# Single changes to a minibinder against a Bacillales response regulator receiver protein

The target was a response regulator receiver domain-containing protein from Bacillales.

Target sequence: MEKIKVMLVDDNRELLDLMEEYFEDQSDLEVVGKAYNGNECIDFLNETIPDVLVLDIIMPHMDGLAVLSKIKENSKTKSVQVIMLTAFGQEDVTKKAVDLGASYFILKVSVK

Starting binder sequence: NEEKKRSKFYRKLAKRARKKLKDPKILRPIIKIIQLNLKLFKKALKITKDKDKKKYKKIKKEAKEFFKYAKIMLSDLDALDKLRKKKAKILSQ

Co-folded model of the target and the binder:
Amino acid sequence: MEKIKVMLVDDNRELLDLMEEYFEDQSDLEVVGKAYNGNECIDFLNETIPDVLVLDIIMPHMDGLAVLSKIKENSKTKSVQVIMLTAFGQEDVTKKAVDLGASYFILKVSVK
Amino acid sequence: NEEKKRSKFYRKLAKRARKKLKDPKILRPIIKIIQLNLKLFKKALKITKDKDKKKYKKIKKEAKEFFKYAKIMLSDLDALDKLRKKKAKILSQ
């Protein structure tokens, strides 16, 4: 059985390492890449197409909506199922992500 | 109140996103991320309980809202899982 190929995008390296650990405990999941900003994400997608992309919309150095928009406008990547990581209080941005074609959204812990 | 309004917003938004789901592969990552967030909330509460009462109260409030959101997500997953099981039963006949 082929593994579900997952790419993770978030500038929080500790969170990505935890997510990778959680996903790779499952025999049917494989983390095929990690990116810490939108440019790295787009560069990776030019070379490898995952089944699922987990994208943090709340990144201080890049616009997660812009990355999502680029993914959905590109014929090679528009079929990638995107899960948006968002936060409480970001209802407008979360709605825009779903309207732009995000497949789902998940609220994350916002403690700092 | 604001908490009930946010819960209703997320319920509607989750249902809209669910209508576009064509491939159940996405359910596995969703479940894992929800499970991780539950662990992170529990860890944050444990760390802050005796060290920072203001932070502890804030995290506890966020955890309560997350649990309401998680119920919406789990309802979506349960509905999809029932459809998957029903399809598998039909195909095995």

All structures and binding effects described here were inferred by computation, and none was measured.

## 1. Ser7Leu

The Ser7Leu mutant was predicted to bind the target better than the starting design. Neither serine nor leucine made steady contact with the target from this position in the binder's first helix. Elsewhere, binder Lys32 gained a hydrogen bond to target Gln26, and binder Pro29 moved off target Phe23. The contacts offered no clear explanation, although leucine favors helices more than serine does and may have steadied the fold. This mutant became the incumbent, the best design so far and the basis for further changes.

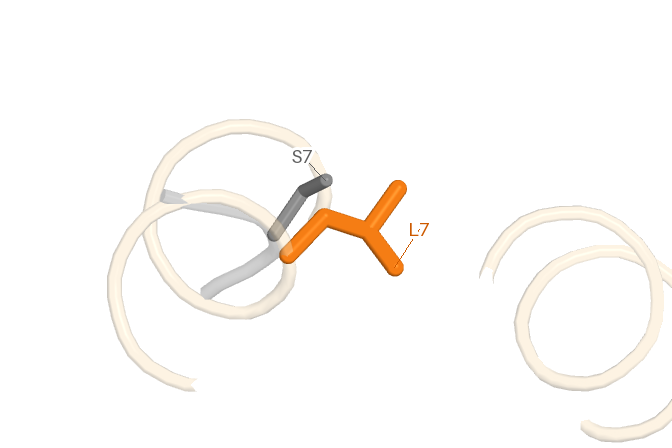
Ser7Leu, with the old side chain gray and the new one orange; target residues, blue in these close-ups, are too distant to be drawn here. In every panel, a dashed line is a polar contact in that particular model; a bond that most other predictions lack is treated as absent in the text.

## 2. Phe9Gly

Phe9Gly, when compared with the incumbent, produced looser predicted binding. Phe9, in the binder's first helix, had rested against target Glu91, whereas glycine made no lasting contact. Binder Leu13, one turn along, also lost its contact with target Val98. Removing the large nonpolar ring probably deprived this stretch of packing support, and glycine may have made the helix more flexible as well. Phe9 was retained.

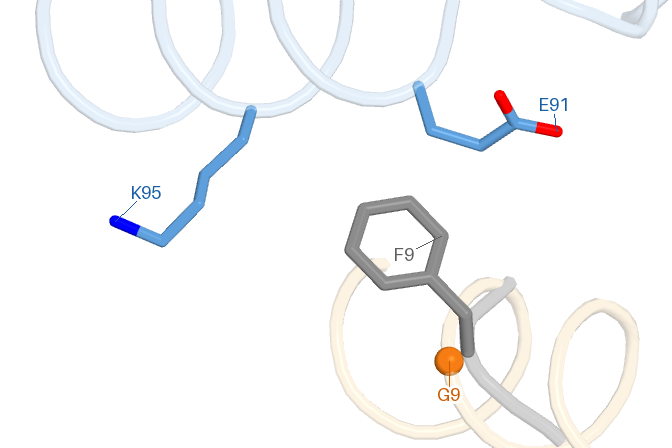
Phe9Gly, shown with target Glu91 and Lys95.

## 3. Leu36Phe

In silico, the Leu36Phe mutant's affinity was on par with the incumbent's. Leu36, in the binder's second helix, lay against target Met19 and Tyr22. Phenylalanine kept these partners and reached target Leu15 and Leu18 too. This hydrophobic surface seemed to accept either side chain, with no evident reward for broader coverage, so leucine stayed.

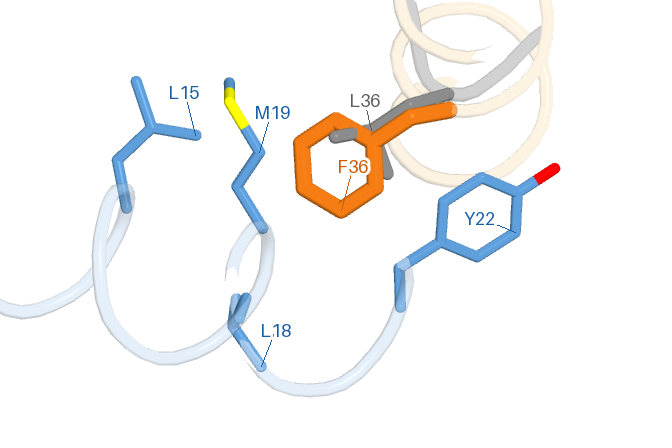
Leu36Phe, shown with target Leu15, Leu18, Met19 and Tyr22.

## 4. Ile26Trp

The Ile26Trp mutant was expected to be less able to bind the target. Ile26, near the start of the binder's second helix, fitted against target strand residues Val52, Gln81 and Ile83. Tryptophan touched these and added target Tyr104, but binder Ile33 lost contact with target Ile83. The bulky indole may have kept the helix from seating as closely as the compact isoleucine allowed. The change was discarded.

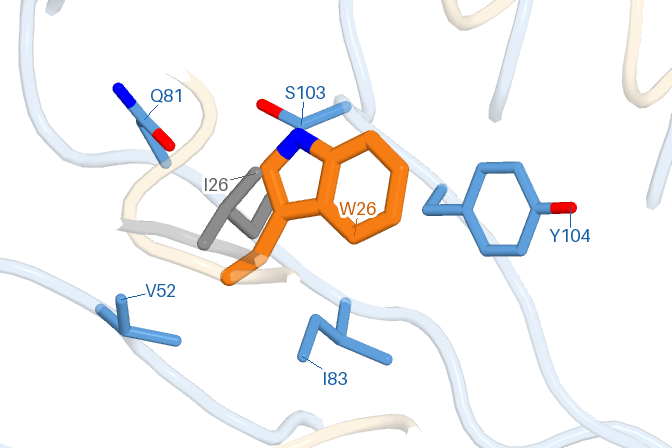
Ile26Trp, shown with target Val52, Gln81, Ile83, Ser103 and Tyr104.

## 5. Arg28Lys

Set against the incumbent, Arg28Lys gave roughly equivalent predicted binding. Arg28, in the binder's second helix, had formed a salt bridge with target Asp28 and leaned on target Ile4. Lysine preserved the salt bridge and lay against the aspartate instead of Ile4, while binder Lys32 lost its hydrogen bond to target Gln26. Either positive side chain apparently suited the acidic partner. Arginine remained in place.

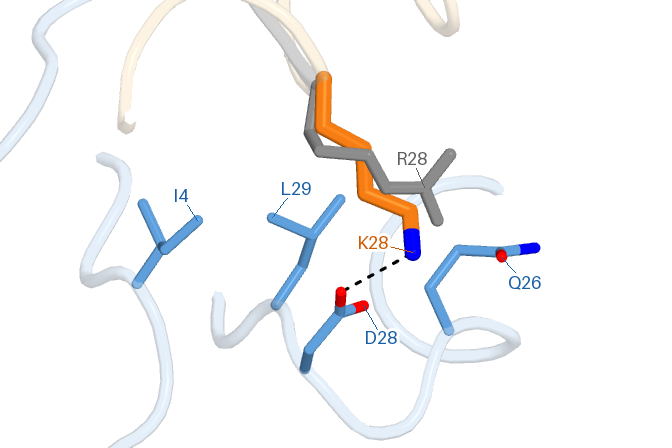
Arg28Lys, shown with target Ile4, Gln26, Asp28 and Leu29.

## 6. Leu13Arg

The computed affinity of the Leu13Arg mutant declined relative to the incumbent's. From the binder's first helix, Leu13 had nestled among target Thr94, Lys95, Val98 and Phe105. Arginine kept only Phe105. Binder Ala14 also came away from that ring, and binder Arg16 lost its salt bridge with target Asp99. A positive charge was probably ill suited to a largely nonpolar patch bordered by a lysine. The incumbent stood.

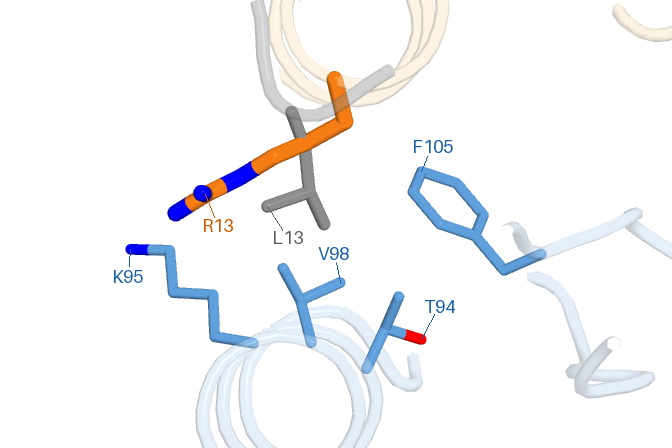
Leu13Arg, shown with target Thr94, Lys95, Val98 and Phe105.

## 7. Leu13Trp

The Leu13Trp mutant was predicted to bind about as well as the incumbent. Tryptophan gave up leucine's contacts with target Thr94 and Lys95 but held on to Val98 and Phe105. Binder Phe9 picked up target Thr94 and Phe105, perhaps in compensation, and the salt bridge from binder Arg16 survived. Together with the arginine result, this suggested that hydrophobic character mattered more than exact shape at position 13. Leucine was kept.

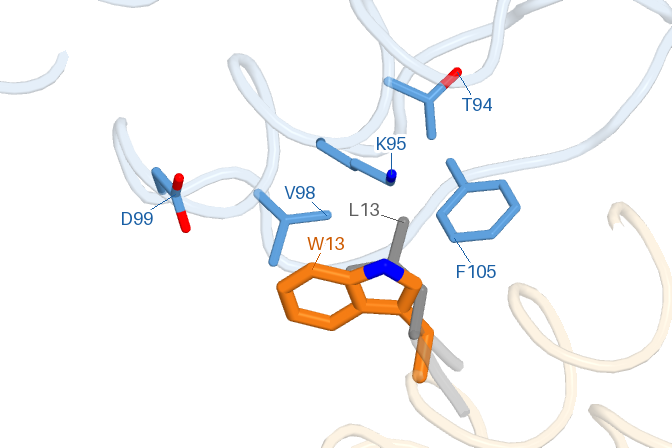
Leu13Trp, shown with target Thr94, Lys95, Val98, Asp99 and Phe105.

## 8. Leu40Phe

Leu40Phe produced modelled binding comparable to the incumbent's. Leu40, in the binder's second helix, only grazed target Leu15, Leu18 and Val109, and the larger ring made proper contact with them. However, binder Ile33 lost target Ile83, and binder Phe66 lost target Phe88. Better local packing may have been offset by these losses, and the change was not adopted.

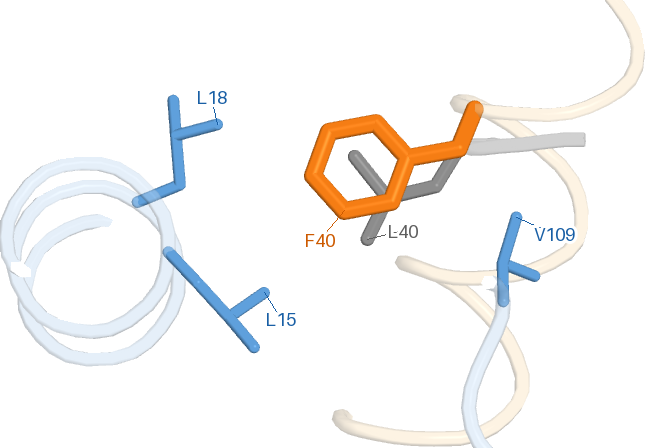
Leu40Phe, shown with target Leu15, Leu18 and Val109.

## 9. Glu65Leu

In silico, the Glu65Leu mutant's affinity was about level with the incumbent's. Glu65, in the binder's third helix, lay against the loop residue Phe88 of the target, and leucine did the same. The methylene groups of glutamate may already have supplied the nonpolar surface that this ring could use. Glutamate stayed.

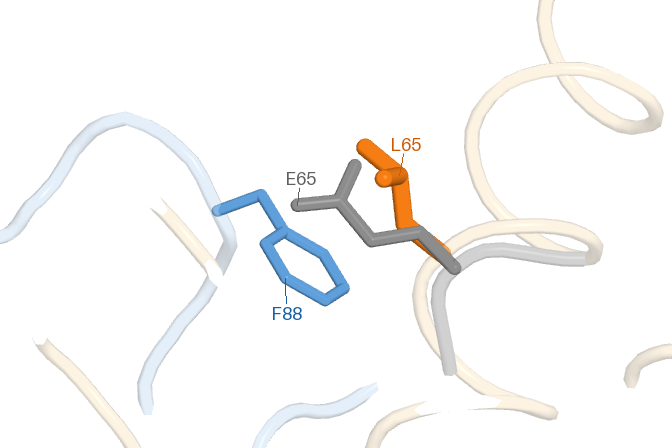
Glu65Leu, shown with target Phe88.

## 10. Phe41Met

The Phe41Met mutant was expected to be better able to bind the target. Both side chains reached from the binder's second helix to target Val109, so the direct partner was unchanged. Binder Phe66 now also touched Val109, and binder Arg18 met target Tyr104, although binder Lys25 lost its salt bridge with target Asp51. Flexible methionine may have let the target's C-terminal segment settle more comfortably than the rigid ring did, but the contacts did not establish this. The mutant became the new incumbent.

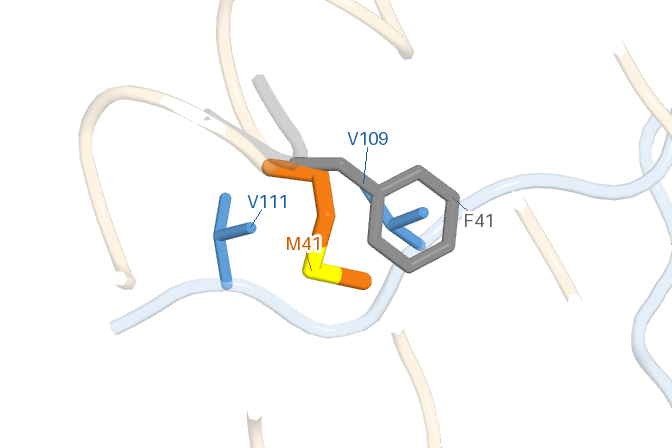
Phe41Met, shown with target Val109 and Val111.

## 11. Asp23Leu

Compared with the incumbent, now carrying Leu7 and Met41, Asp23Leu gave weaker predicted binding. Asp23, in the loop leading into the binder's second helix, had hydrogen-bonded through its backbone to target Gln81. Leucine made no steady contact, and binder Gln35 lost a hydrogen bond to target Tyr22. Since leucine offers the same backbone groups, the likelier cause was a change in loop shape: aspartate can cap the start of a helix, which leucine's side chain cannot. Asp23 was retained.

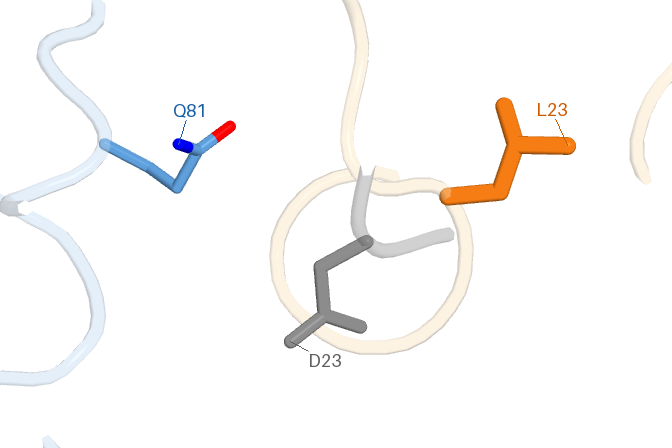
Asp23Leu, shown with target Gln81.

## 12. Phe9Glu

The Phe9Glu mutant's computed affinity fell below the incumbent's. Glutamate still lay against target Glu91, as phenylalanine had, but this brought like charges together. As with glycine, binder Leu13 lost target Val98. Both results suggested that merely touching Glu91 was insufficient, and that the large uncharged ring helped to organize the neighboring packing. The change was dropped.

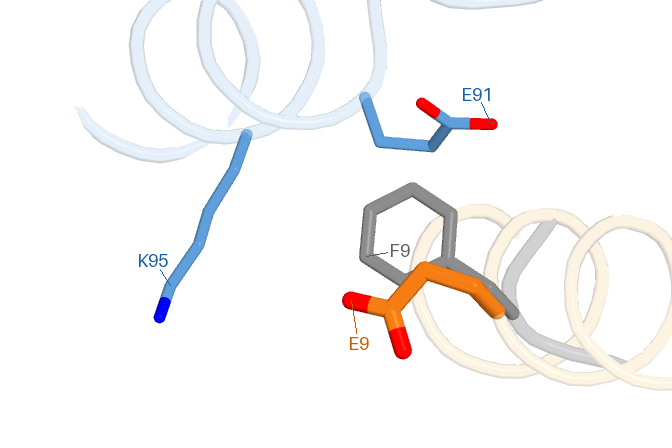
Phe9Glu, shown with target Glu91 and Lys95.

## 13. Ala70Tyr

The Ala70Tyr mutant was predicted to hold the target more firmly than the incumbent. Ala70, in the binder's third helix, had no steady contact with the target. Tyrosine hydrogen-bonded to the backbone of target Leu107 and Lys108, its long side chain presumably delivering a hydroxyl to peptide groups that alanine could not reach.

The binder's first helix also adjusted. Arg6 formed a salt bridge with target Glu91, Leu7 met target Phe88, and Tyr10 exchanged a hydrogen bond to Glu91 for one to the backbone of target Gly89. These shifts may have contributed to the gain. The mutant took over as incumbent.

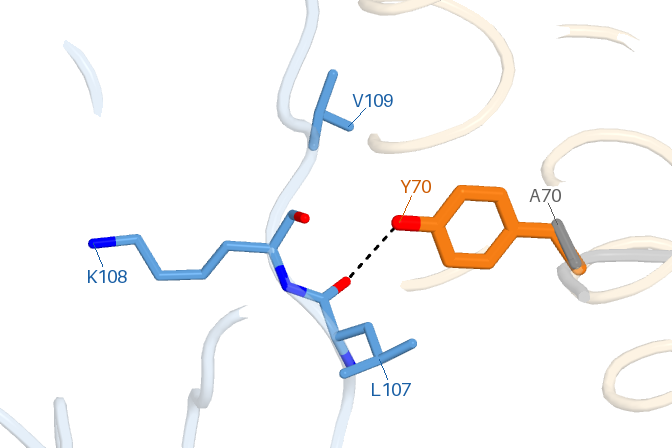
Ala70Tyr, shown with target Leu107, Lys108 and Val109.

## 14. Thr48Leu

Thr48Leu, when compared with the incumbent, produced looser modelled binding. Neither residue engaged the target from this position late in the binder's second helix. The backbone of binder Asp23 regained its hydrogen bond to target Gln81, which the previous change had removed, so the contacts did not explain the decline. An effect on the binder's own fold was possible. Threonine was kept.

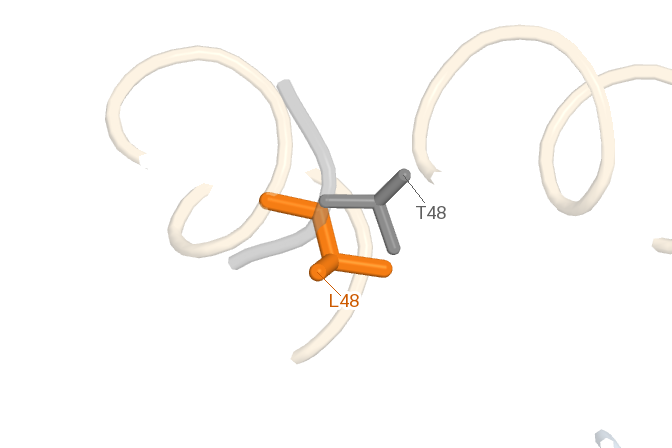
Thr48Leu, with no target residue near enough to be drawn.

## 15. Asn37Met

In silico, the Asn37Met mutant's affinity dropped relative to the incumbent's. Asn37, in the binder's second helix, had hydrogen-bonded to the backbone of target Leu107 and touched Val109. Methionine lay against target Met19 and Ile106 instead, and the binder shifted on the target. The first-helix contacts that had arrived with Tyr70 disappeared. The asparagine amide probably fixed the binder's position through a directional bond that hydrophobic packing could not replace, and it stayed in the design.

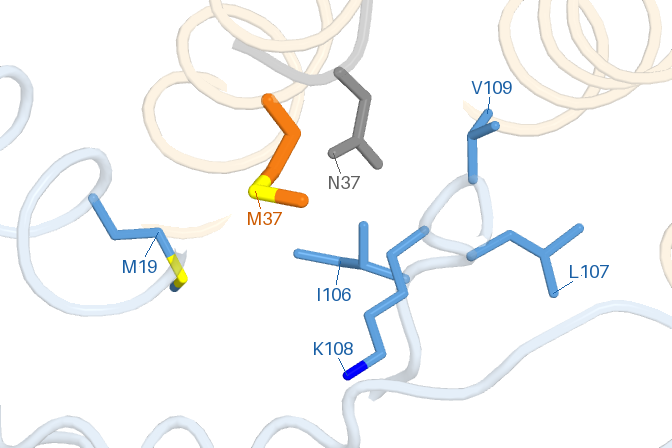
Asn37Met, shown with target Met19, Ile106, Leu107, Lys108 and Val109.

## 16. Lys32Tyr

The Lys32Tyr mutant was expected to bind less well than the incumbent. Lys32, in the binder's second helix, lay along target Tyr22, Phe23 and Gln26 and hydrogen-bonded to Gln26. Tyrosine extended the packing to target Asp28 and Leu29 and bonded to Asp28 instead. At the first helix, binder Arg6, Leu7 and Tyr10 again lost their links to target Glu91, Phe88 and Gly89, respectively. The rigid ring may have nudged the binder, and the positive charge may have been missed beside an acidic surface. Lysine was retained.

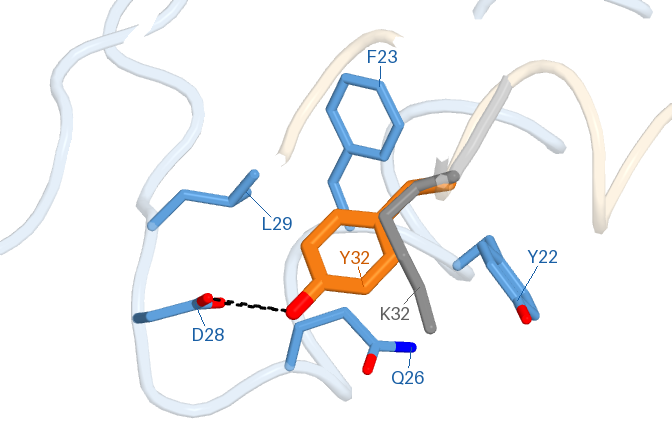
Lys32Tyr, shown with target Tyr22, Phe23, Gln26, Asp28 and Leu29.

## The final design and what the target favored

The best design combined Ser7Leu, Phe41Met and Ala70Tyr. It was predicted to bind far better than the starting design, and its interface was modelled with confidence.

Final binder sequence: NEEKKRLKFYRKLAKRARKKLKDPKILRPIIKIIQLNLKLMKKALKITKDKDKKKYKKIKKEAKEFFKYYKIMLSDLDALDKLRKKKAKILSQ

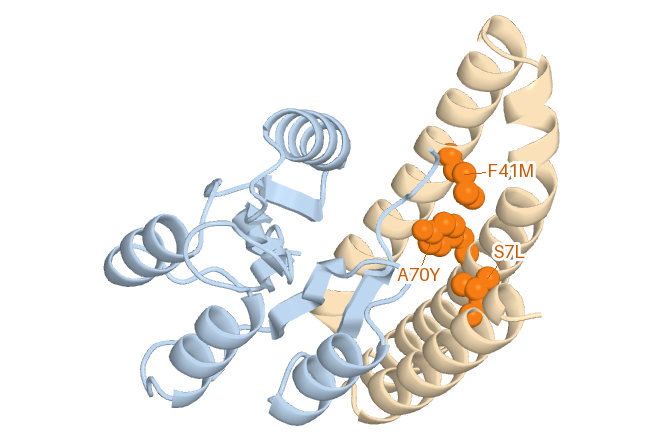
The final complex, with the target pale blue, the binder pale orange and the side chains that differ from the start as orange spheres.

The predictions favored a hydrophobic core on the binder's second helix. Ile26, Pro29, Ile30 and Ile33 covered target Phe23, Val52, Val54, Ile83 and Ile106, while leucine or phenylalanine served at position 36 against target Met19 and Tyr22. Methionine was preferred to phenylalanine at position 41. On the first helix, position 13 called for a hydrophobic side chain against target Val98 and Phe105, supported by Phe9, and Leu7 ended up against target Phe88.

Polar side chains were favored where they could reach the target's backbone: Asn37 at Leu107, and Tyr70 at Leu107 and Lys108. Binder Tyr10, never varied, likewise bonded to the backbone from target Ala87 to Glu91. Positive residues complemented the target's acids, with binder Arg6 facing Glu91, Arg16 facing Asp99, Lys25 facing Asp51, and arginine or lysine at position 28 facing Asp28.

The predictions argued against arginine at binder position 13, glycine or glutamate at 9, and bulky rings at 26 or 32. They also disfavored hydrophobic replacements for binder Asp23, Asn37 and Thr48. Wider contact alone brought no predicted gain, so the designs that fared best preserved the existing fit and added hydrogen bonds to the target's backbone.